# Reading a minibinder interface on a DinB family protein

The target here is a member of the DinB family, a group of proteins built around a bundle of helices. Its partner is a 64-residue minibinder.

Target sequence: MPAPGVHTENEDVALFLGAQIGAIRNAAYGLTEAQARETPCRSTLSIGGLITHAIYVMEGRLRRDAEGTRTTELTPEGFARFAGSFALAEDDTLEAALQRFDAAAEAYLASVRSADPDATSIEPPAPWDGVLEDTPTKERFYLLHHIEELARHAGHADIIREQIDGADGASLAAASEGRPANDFVKPWSPPG

Starting binder sequence: DEQSFRALVFKLKELVGEAKNAEEFRQKLSGLPSPAVGNAVAAMIKLFGMKDLAEFYEFFKKHS

In silico complex, binder last:
Amino acid sequence: MPAPGVHTENEDVALFLGAQIGAIRNAAYGLTEAQARETPCRSTLSIGGLITHAIYVMEGRLRRDAEGTRTTELTPEGFARFAGSFALAEDDTLEAALQRFDAAAEAYLASVRSADPDATSIEPPAPWDGVLEDTPTKERFYLLHHIEELARHAGHADIIREQIDGADGASLAAASEGRPANDFVKPWSPPG
Amino acid sequence: DEQSFRALVFKLKELVGEAKNAEEFRQKLSGLPSPAVGNAVAAMIKLFGMKDLAEFYEFFKKHS
């Protein structure tokens, strides 16, 4: 959780996004490759899938930055990337995905800190929701949507991890950060 | 809505995997109890600039 304080808008956005990105990352801490692919709830979501989808979100912004455009079009290639983004591919590994995740997160948060919240952004059509046209908006809206989306997925990741091995977010954060135990939080450790 | 998108993709993978060709895929879409999946596919064909359902079927089959 970001510490409260007096921040600029972009600093707050980066702090909130960084917290959600970190929570998703922590949910993968210490998992085996097999555990990362488990889908223990009724949904098809796995920790590996959530890591992969977070990479998709972060790299999507980085592609927009590199191309010099704020307009997003719904293309066959974009649809395929989106459709494939919810699972750790069979030829990928959690280890490799986490390396990509960490690199993408660093670049993504730097991009967020330098954003112009008043710049134009375009939301593409979403036929599955009955939205058939582009919807003009601001960069601020796009970034708020990312906070909302990543926070939901951080919550999904916490519950999925709990079903895999019982680990909770506080214990995983403590372990990831190398923090000592206290009266309320014990850093997660592998069994045995 | 991401959840609606994921549900659509799962259904399309199922239908494409069962169909032997684009005409059978068309028949499976027409046979669903609701037009919702067919309507979403038609909208995507238009938005992607595809010619017809056969092009959509081949594209999705390739990326499934």

Much of the target's binding site is nonpolar. One stretch, from L74 to F86, carries P76, A80 and A83 along with the rings of F79 and F82. A second contributes P125, P127, W128 and the acidic D129. A more polar region includes T44, H53, E149, R152 and H153.

Each mutant below is made from the best design so far, called the current lead, and compared with it. Every structure, and every gain, loss or tie, is a computed estimate rather than a measurement.

## Binder helices over the nonpolar surface

What does F5Q, in the binder's first helix, do to the starting design? The calculation strongly favors it, and the mutant becomes the current lead. The phenylalanine lies against target F79, F82, A83, F86 and W128, whereas the glutamine keeps only F82 and W128. Its neighbors gain, however: binder E2 reaches target E149, Q3 forms a hydrogen bond to target R152, and R6 meets target F82. A bulky ring here may crowd the interface, with the slimmer glutamine letting the helix settle.

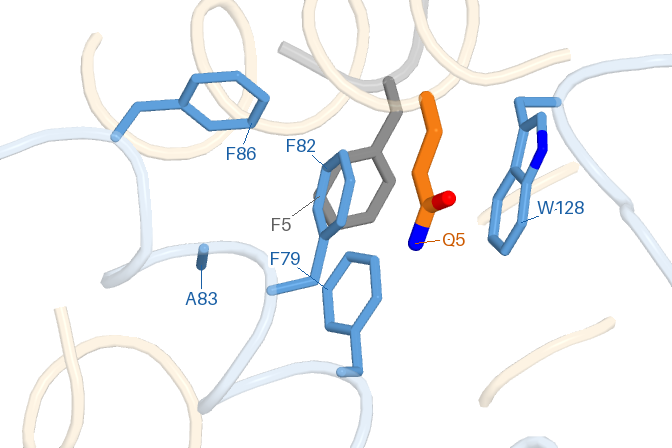
F5Q, with the old side chain in gray, the new one in orange, and target F79, F82, A83, F86 and W128 in blue. The close-ups each come from a single predicted structure, whose polar contacts are dashed; the text goes by what most predictions agree on, which may be fewer bonds.

How does F59I fare, over in helix 4? It ranks far lower, so F59 stays. The ring spans target P76 and A80, but isoleucine reaches only P76. Farther away, binder E2 loses its close packing with target H53, and binder A40 parts from target P127. The shorter, branched side chain probably covers this surface less well and may alter how the whole binder sits.

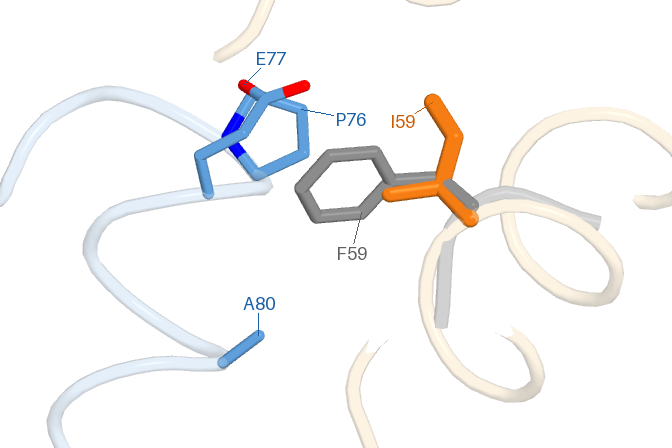
F59I beside target P76, E77 and A80.

Does A40L in helix 3 change the ranking? Hardly at all, and the current lead keeps its alanine. Leucine retains the contact with target P127 and adds W128. Among other shifts, the hydrogen bonds from binder S4 to target D129 and from binder R6 to target T44 disappear, so gains and losses may cancel.

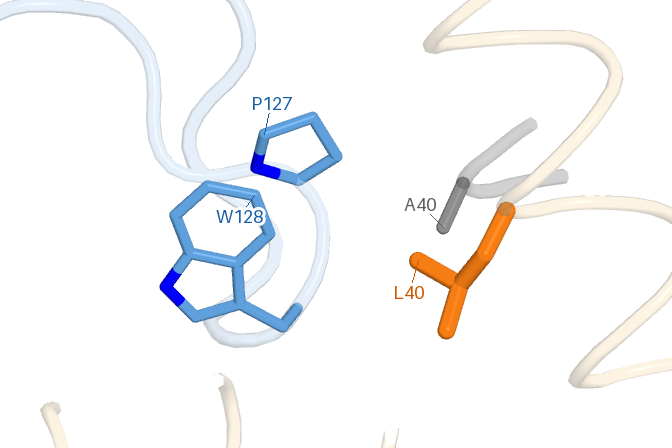
A40L with target P127 and W128.

Back in helix 1, what comes of L8F? This mutant ranks higher and takes over as the current lead. Leucine touches target W128, while phenylalanine reaches both W128 and F79, though binder S4 gives up its own W128 contact. A ring seems well suited to bridging these aromatic residues from the two stretches of the site. Set beside F5Q, this shows how much the value of a phenylalanine can change within one helical turn.

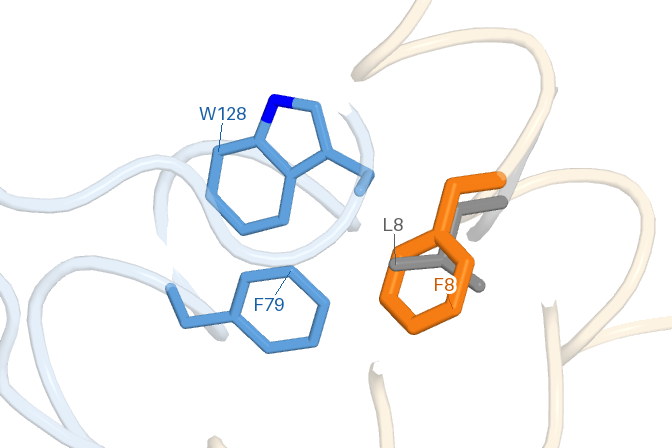
L8F with target F79 and W128.

What about V9K, one residue along? The calculation strongly disfavors it, and valine remains. V9 nestles against target F79, F82 and A83. Lysine stays with A83 and hydrogen bonds to its backbone, but leaves both rings, while binder K13 loses its own bond to that backbone. The likely cost is a charge placed in a nonpolar spot, with lost packing and little in return.

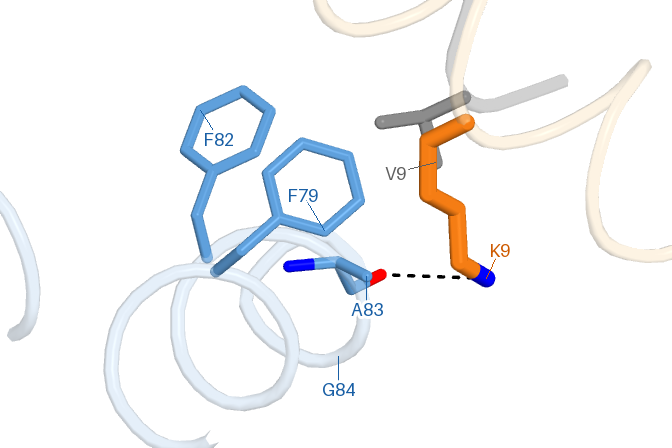
V9K among target F79, F82, A83 and G84.

## The polar region and the stretch around target P127

How does the design respond to E2Y at the start of helix 1? Its rank is about the same, so the swap is not kept. Glutamate hydrogen bonds to target H53 and H153 but sits near the like-charged E149. Tyrosine preserves the histidine bonds, adds one to E149 and touches target H145, while letting go of target F86. That looks like an improvement on paper, and the contacts do not clearly explain the tie.

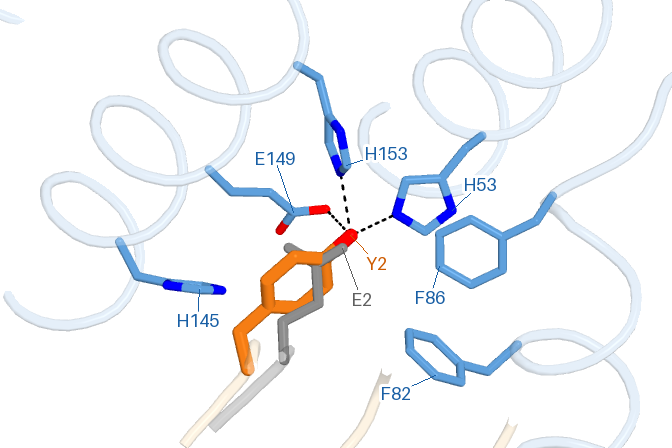
E2Y with target H53, F82, F86, H145, E149 and H153.

Where does A43K, in helix 3, land? It ranks below the current lead and is set aside. Alanine rests on target P127, and lysine keeps that contact while extending to target L132. Both partners are nonpolar, so the added reach may not repay the cost of drawing a charged group partly out of water.

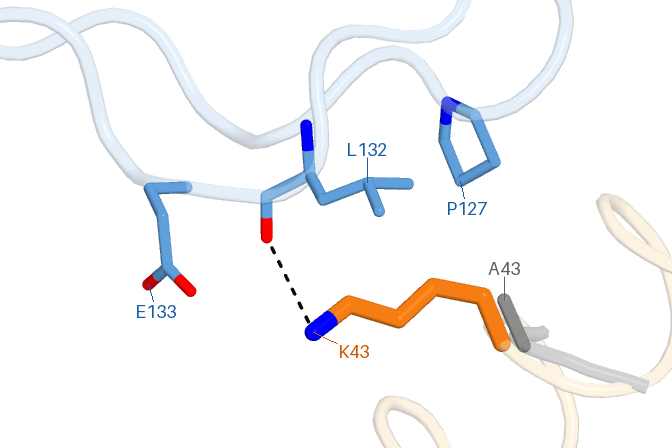
A43K near target P127, L132 and E133.

And M44L, at the next position? It is favored by the calculation and joins the current lead. Both side chains contact target F79 and P127, but leucine exchanges target W128 for L74. Its branched shape may fit this space better, and with fewer rotatable bonds than methionine it has less freedom to lose on binding.

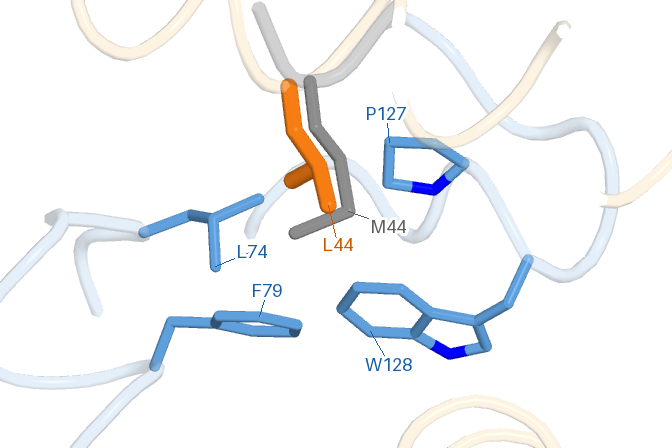
M44L among target L74, F79, P127 and W128.

What is the effect of D1S at the binder's N terminus? The calculation is essentially indifferent, and the current lead stands. Serine removes a negative charge close to target D129 and keeps the backbone hydrogen bond to it. That bond needs no particular side chain, and water may already soften the repulsion at the chain's end.

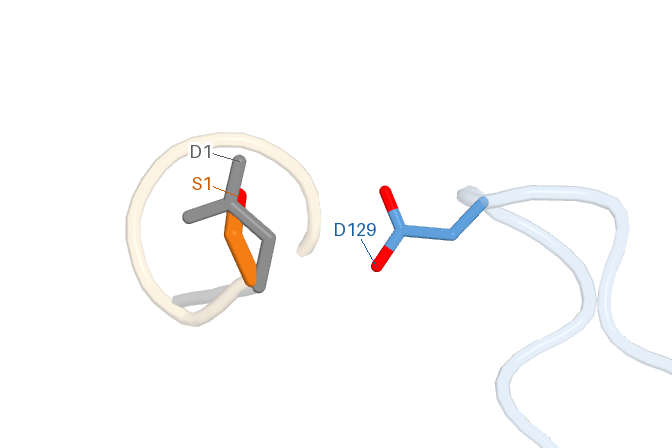
D1S next to target D129.

## Around target F79 and W128

Does L12I, an exchange of isomers in helix 1, matter? It does: the mutant ranks lower, and leucine is retained. L12 reaches target F79, whereas isoleucine makes no lasting contact with the target, and several helix 4 contacts rearrange. Isoleucine branches closer to the backbone, which probably puts its bulk out of reach of the ring.

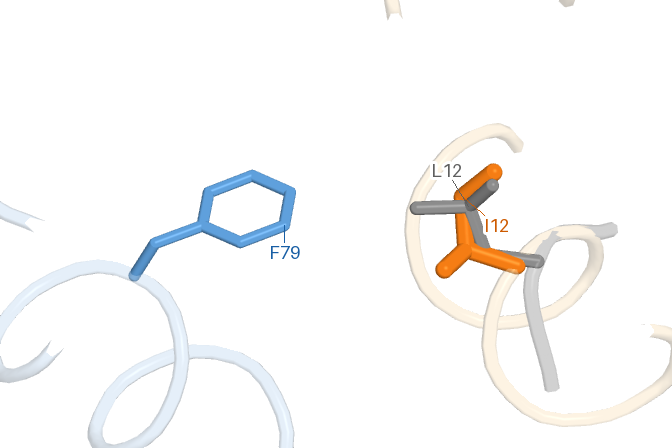
L12I with target F79.

How does A40I compare with the current lead? The two rank about level, so alanine stays again. Like leucine before it, isoleucine adds target W128 to the existing P127 contact, and this time binder L44 loses target L74. Position 40 appears to have room for a larger nonpolar side chain without profiting from one.

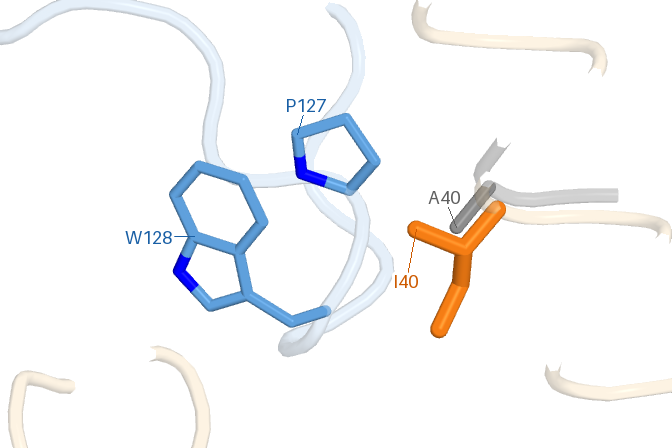
A40I beside target P127 and W128.

What happens with F48L, farther along helix 3? The swap is disfavored and dropped. Phenylalanine covers target L74, T75, P76 and F79. Leucine holds on to L74, T75 and P76 but falls short of F79. Although binder F56 picks up a contact with that target ring, it apparently cannot replace the aromatic pairing from position 48.

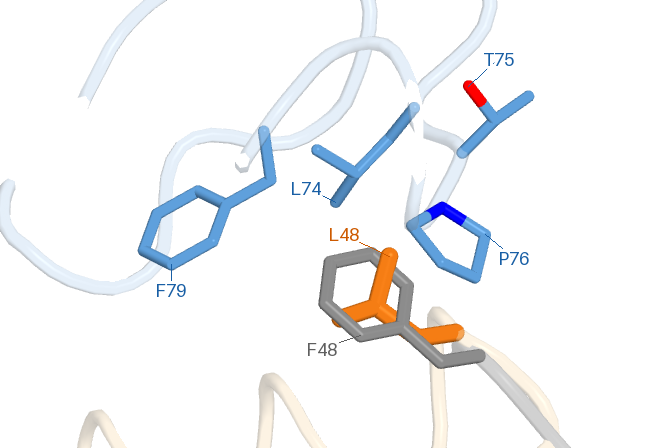
F48L with target L74, T75, P76 and F79.

What if helix 1 takes Q3W/S4Y/Q5M/V9L all at once? The combination ranks far lower, and none of it is carried forward. Binder W3 trades a hydrogen bond to target R152 for packing against L45, R152, H153 and H156. Y4 loses serine's bond to target D129 and only grazes the surface. M5 adds target F79, and L9 keeps valine's partners.

Farther along the helix, binder L12 loses target F79 and binder K13 loses target A83. The added bulk may push the helix out of place, and the missing hydrogen bonds may contribute, but no single swap can be blamed.

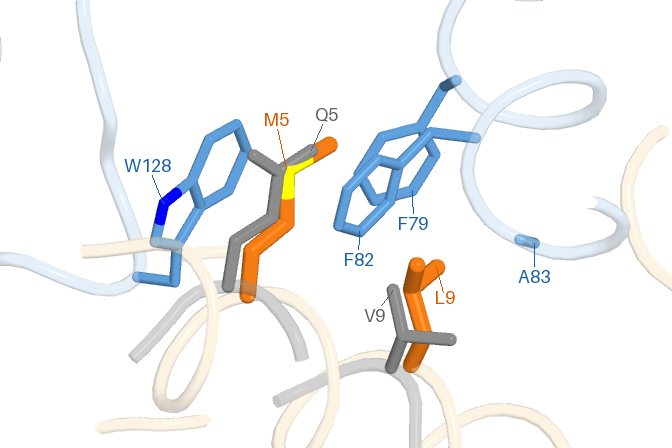
The V9L and Q5M swaps with target F79, F82, A83 and W128.

How does Q5H do on its own? It leaves the ranking roughly unchanged, and Q5 remains. Histidine touches target F82 and W128 just as glutamine does, and binder Q3 gains packing against target R152. Position 5 thus seems to accept a small polar ring as readily as an amide, which suggests that the trouble with phenylalanine lies in its size or nonpolar character.

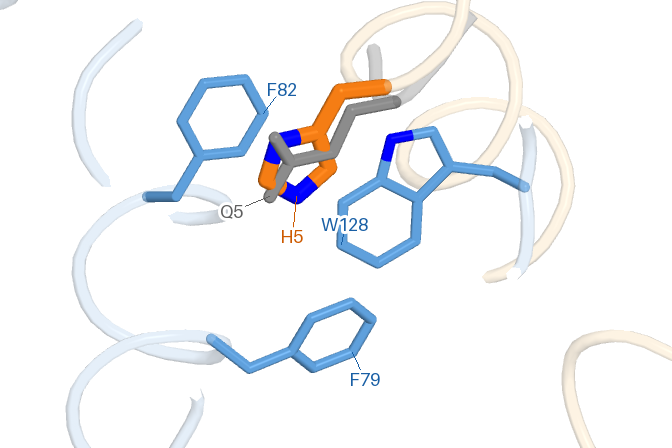
Q5H near target F79, F82 and W128.

## Helix 4 and the length of helix 1

What does the calculation make of F59R? It disfavors the swap heavily, leaving the current lead in place. Arginine keeps target P76 and forms a salt bridge with E77, but loses A80. Binder F48 also slips off target P76, and binder K13 off target A83. Together with F59I, this suggests that position 59 needs a broad aromatic face, for which a salt bridge is a poor substitute.

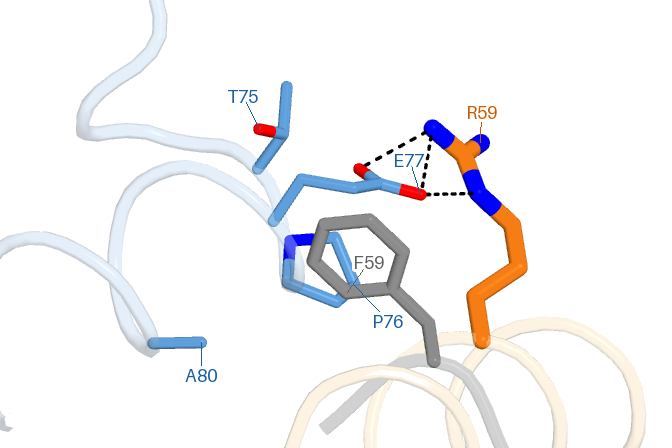
F59R with target T75, P76, E77 and A80.

Where does the combination D1S/F10L/K13R/F59W rank? It comes out higher and becomes the current lead. Binder W59 keeps target P76 and exchanges A80 for F79. R13 preserves the hydrogen bond to the backbone of target A83, though not lysine's packing there. L10, like the phenylalanine it replaces, only brushes target T44, and S1 keeps the backbone bond to target D129 without the like charge.

Tryptophan fits the idea of an aromatic position 59, and D1S alone is neutral in the earlier comparison. Still, the swaps arrive together, so the gain belongs to the set.

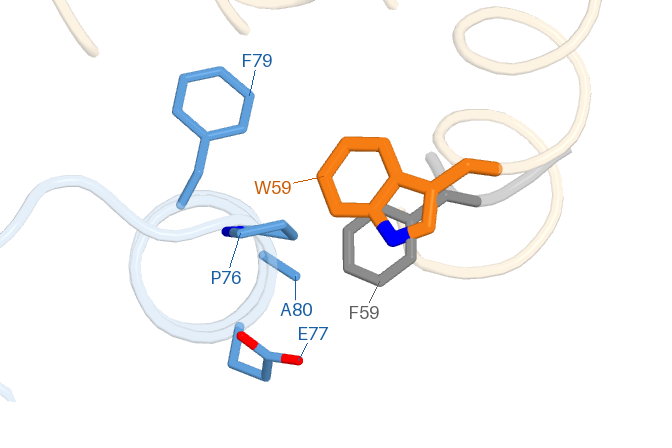
The F59W swap with target P76, E77, F79 and A80.

Does S4I shift the balance? Not appreciably: it ranks alongside the current lead, which keeps serine. The hydrogen bond to target D129 gives way to packing against target W128 and D129. The two ways of meeting this part of the site appear to be worth about the same.

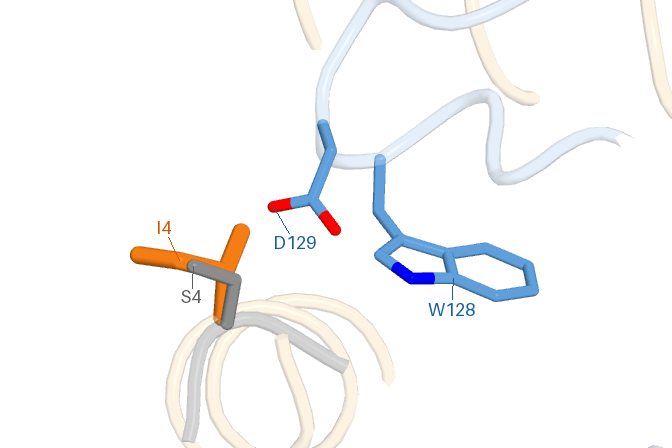
S4I beside target W128 and D129.

How does Q5M/L10S/L12F/R13Y, all within helix 1, turn out? The calculation disfavors it, and the current lead is unchanged. Binder M5 adds target F79, F12 keeps that same ring as a partner, and S10 has no stable contact. Y13 rests against target A83 without arginine's hydrogen bond, while binder W59 loses target F79. Crowding around F79 or the lost bond could be responsible. Q5M appears in both disfavored combinations but is never tested alone, so its role stays open.

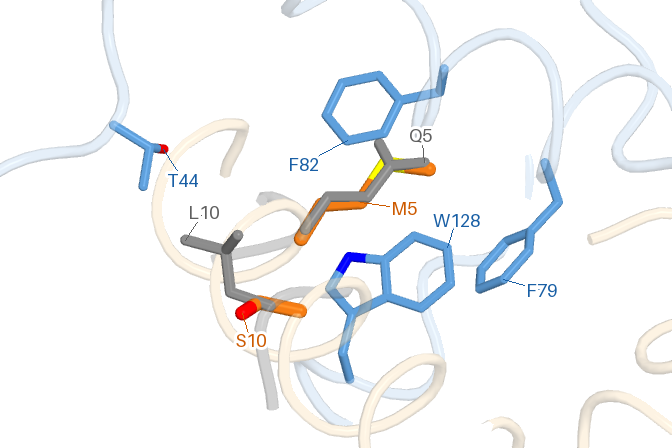
The Q5M and L10S swaps with target T44, F79, F82 and W128.

## The whole interface

The best design of the series carries D1S/F5Q/L8F/F10L/K13R/M44L/F59W. It ranks far higher than the start, and its interface is predicted with confidence.

Its sequence: SEQSQRAFVLKLRELVGEAKNAEEFRQKLSGLPSPAVGNAVAALIKLFGMKDLAEFYEWFKKHS

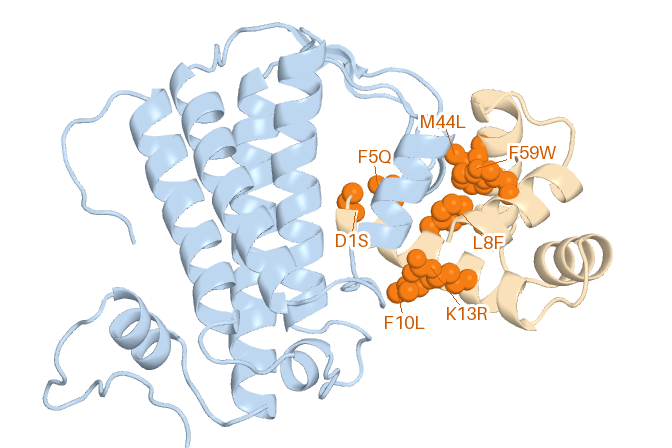
The final complex, with the target in pale blue, the binder in pale orange, and side chains that differ from the start as orange spheres.

The predictions favor a binder that surrounds target F79 with well-fitted nonpolar side chains. That means aromatic rings at binder positions 8, 48 and 59, valine at 9, and leucines at 12 and 44. Binder F60 also touches this ring, though it is never varied. At position 5, beside target F82 and W128, a polar glutamine or histidine is preferred to phenylalanine, and against target P127 alanine is enough at positions 40 and 43.

Around that core, the favored design makes hydrogen bonds from E2 to target H53 and H153, from R6 to target T44, from S1 and S4 to target D129, and from R13 to the backbone of target A83. Binder positions 1, 2 and 4 each tolerate a change in chemistry.

The predictions argue against lysine at 9 or 43, isoleucine at 12, giving up the ring at 48 or 59, and enlarging several helix 1 residues at once. Above all, they favor side chains that reach the target's nonpolar surface while leaving their neighbors room to do the same.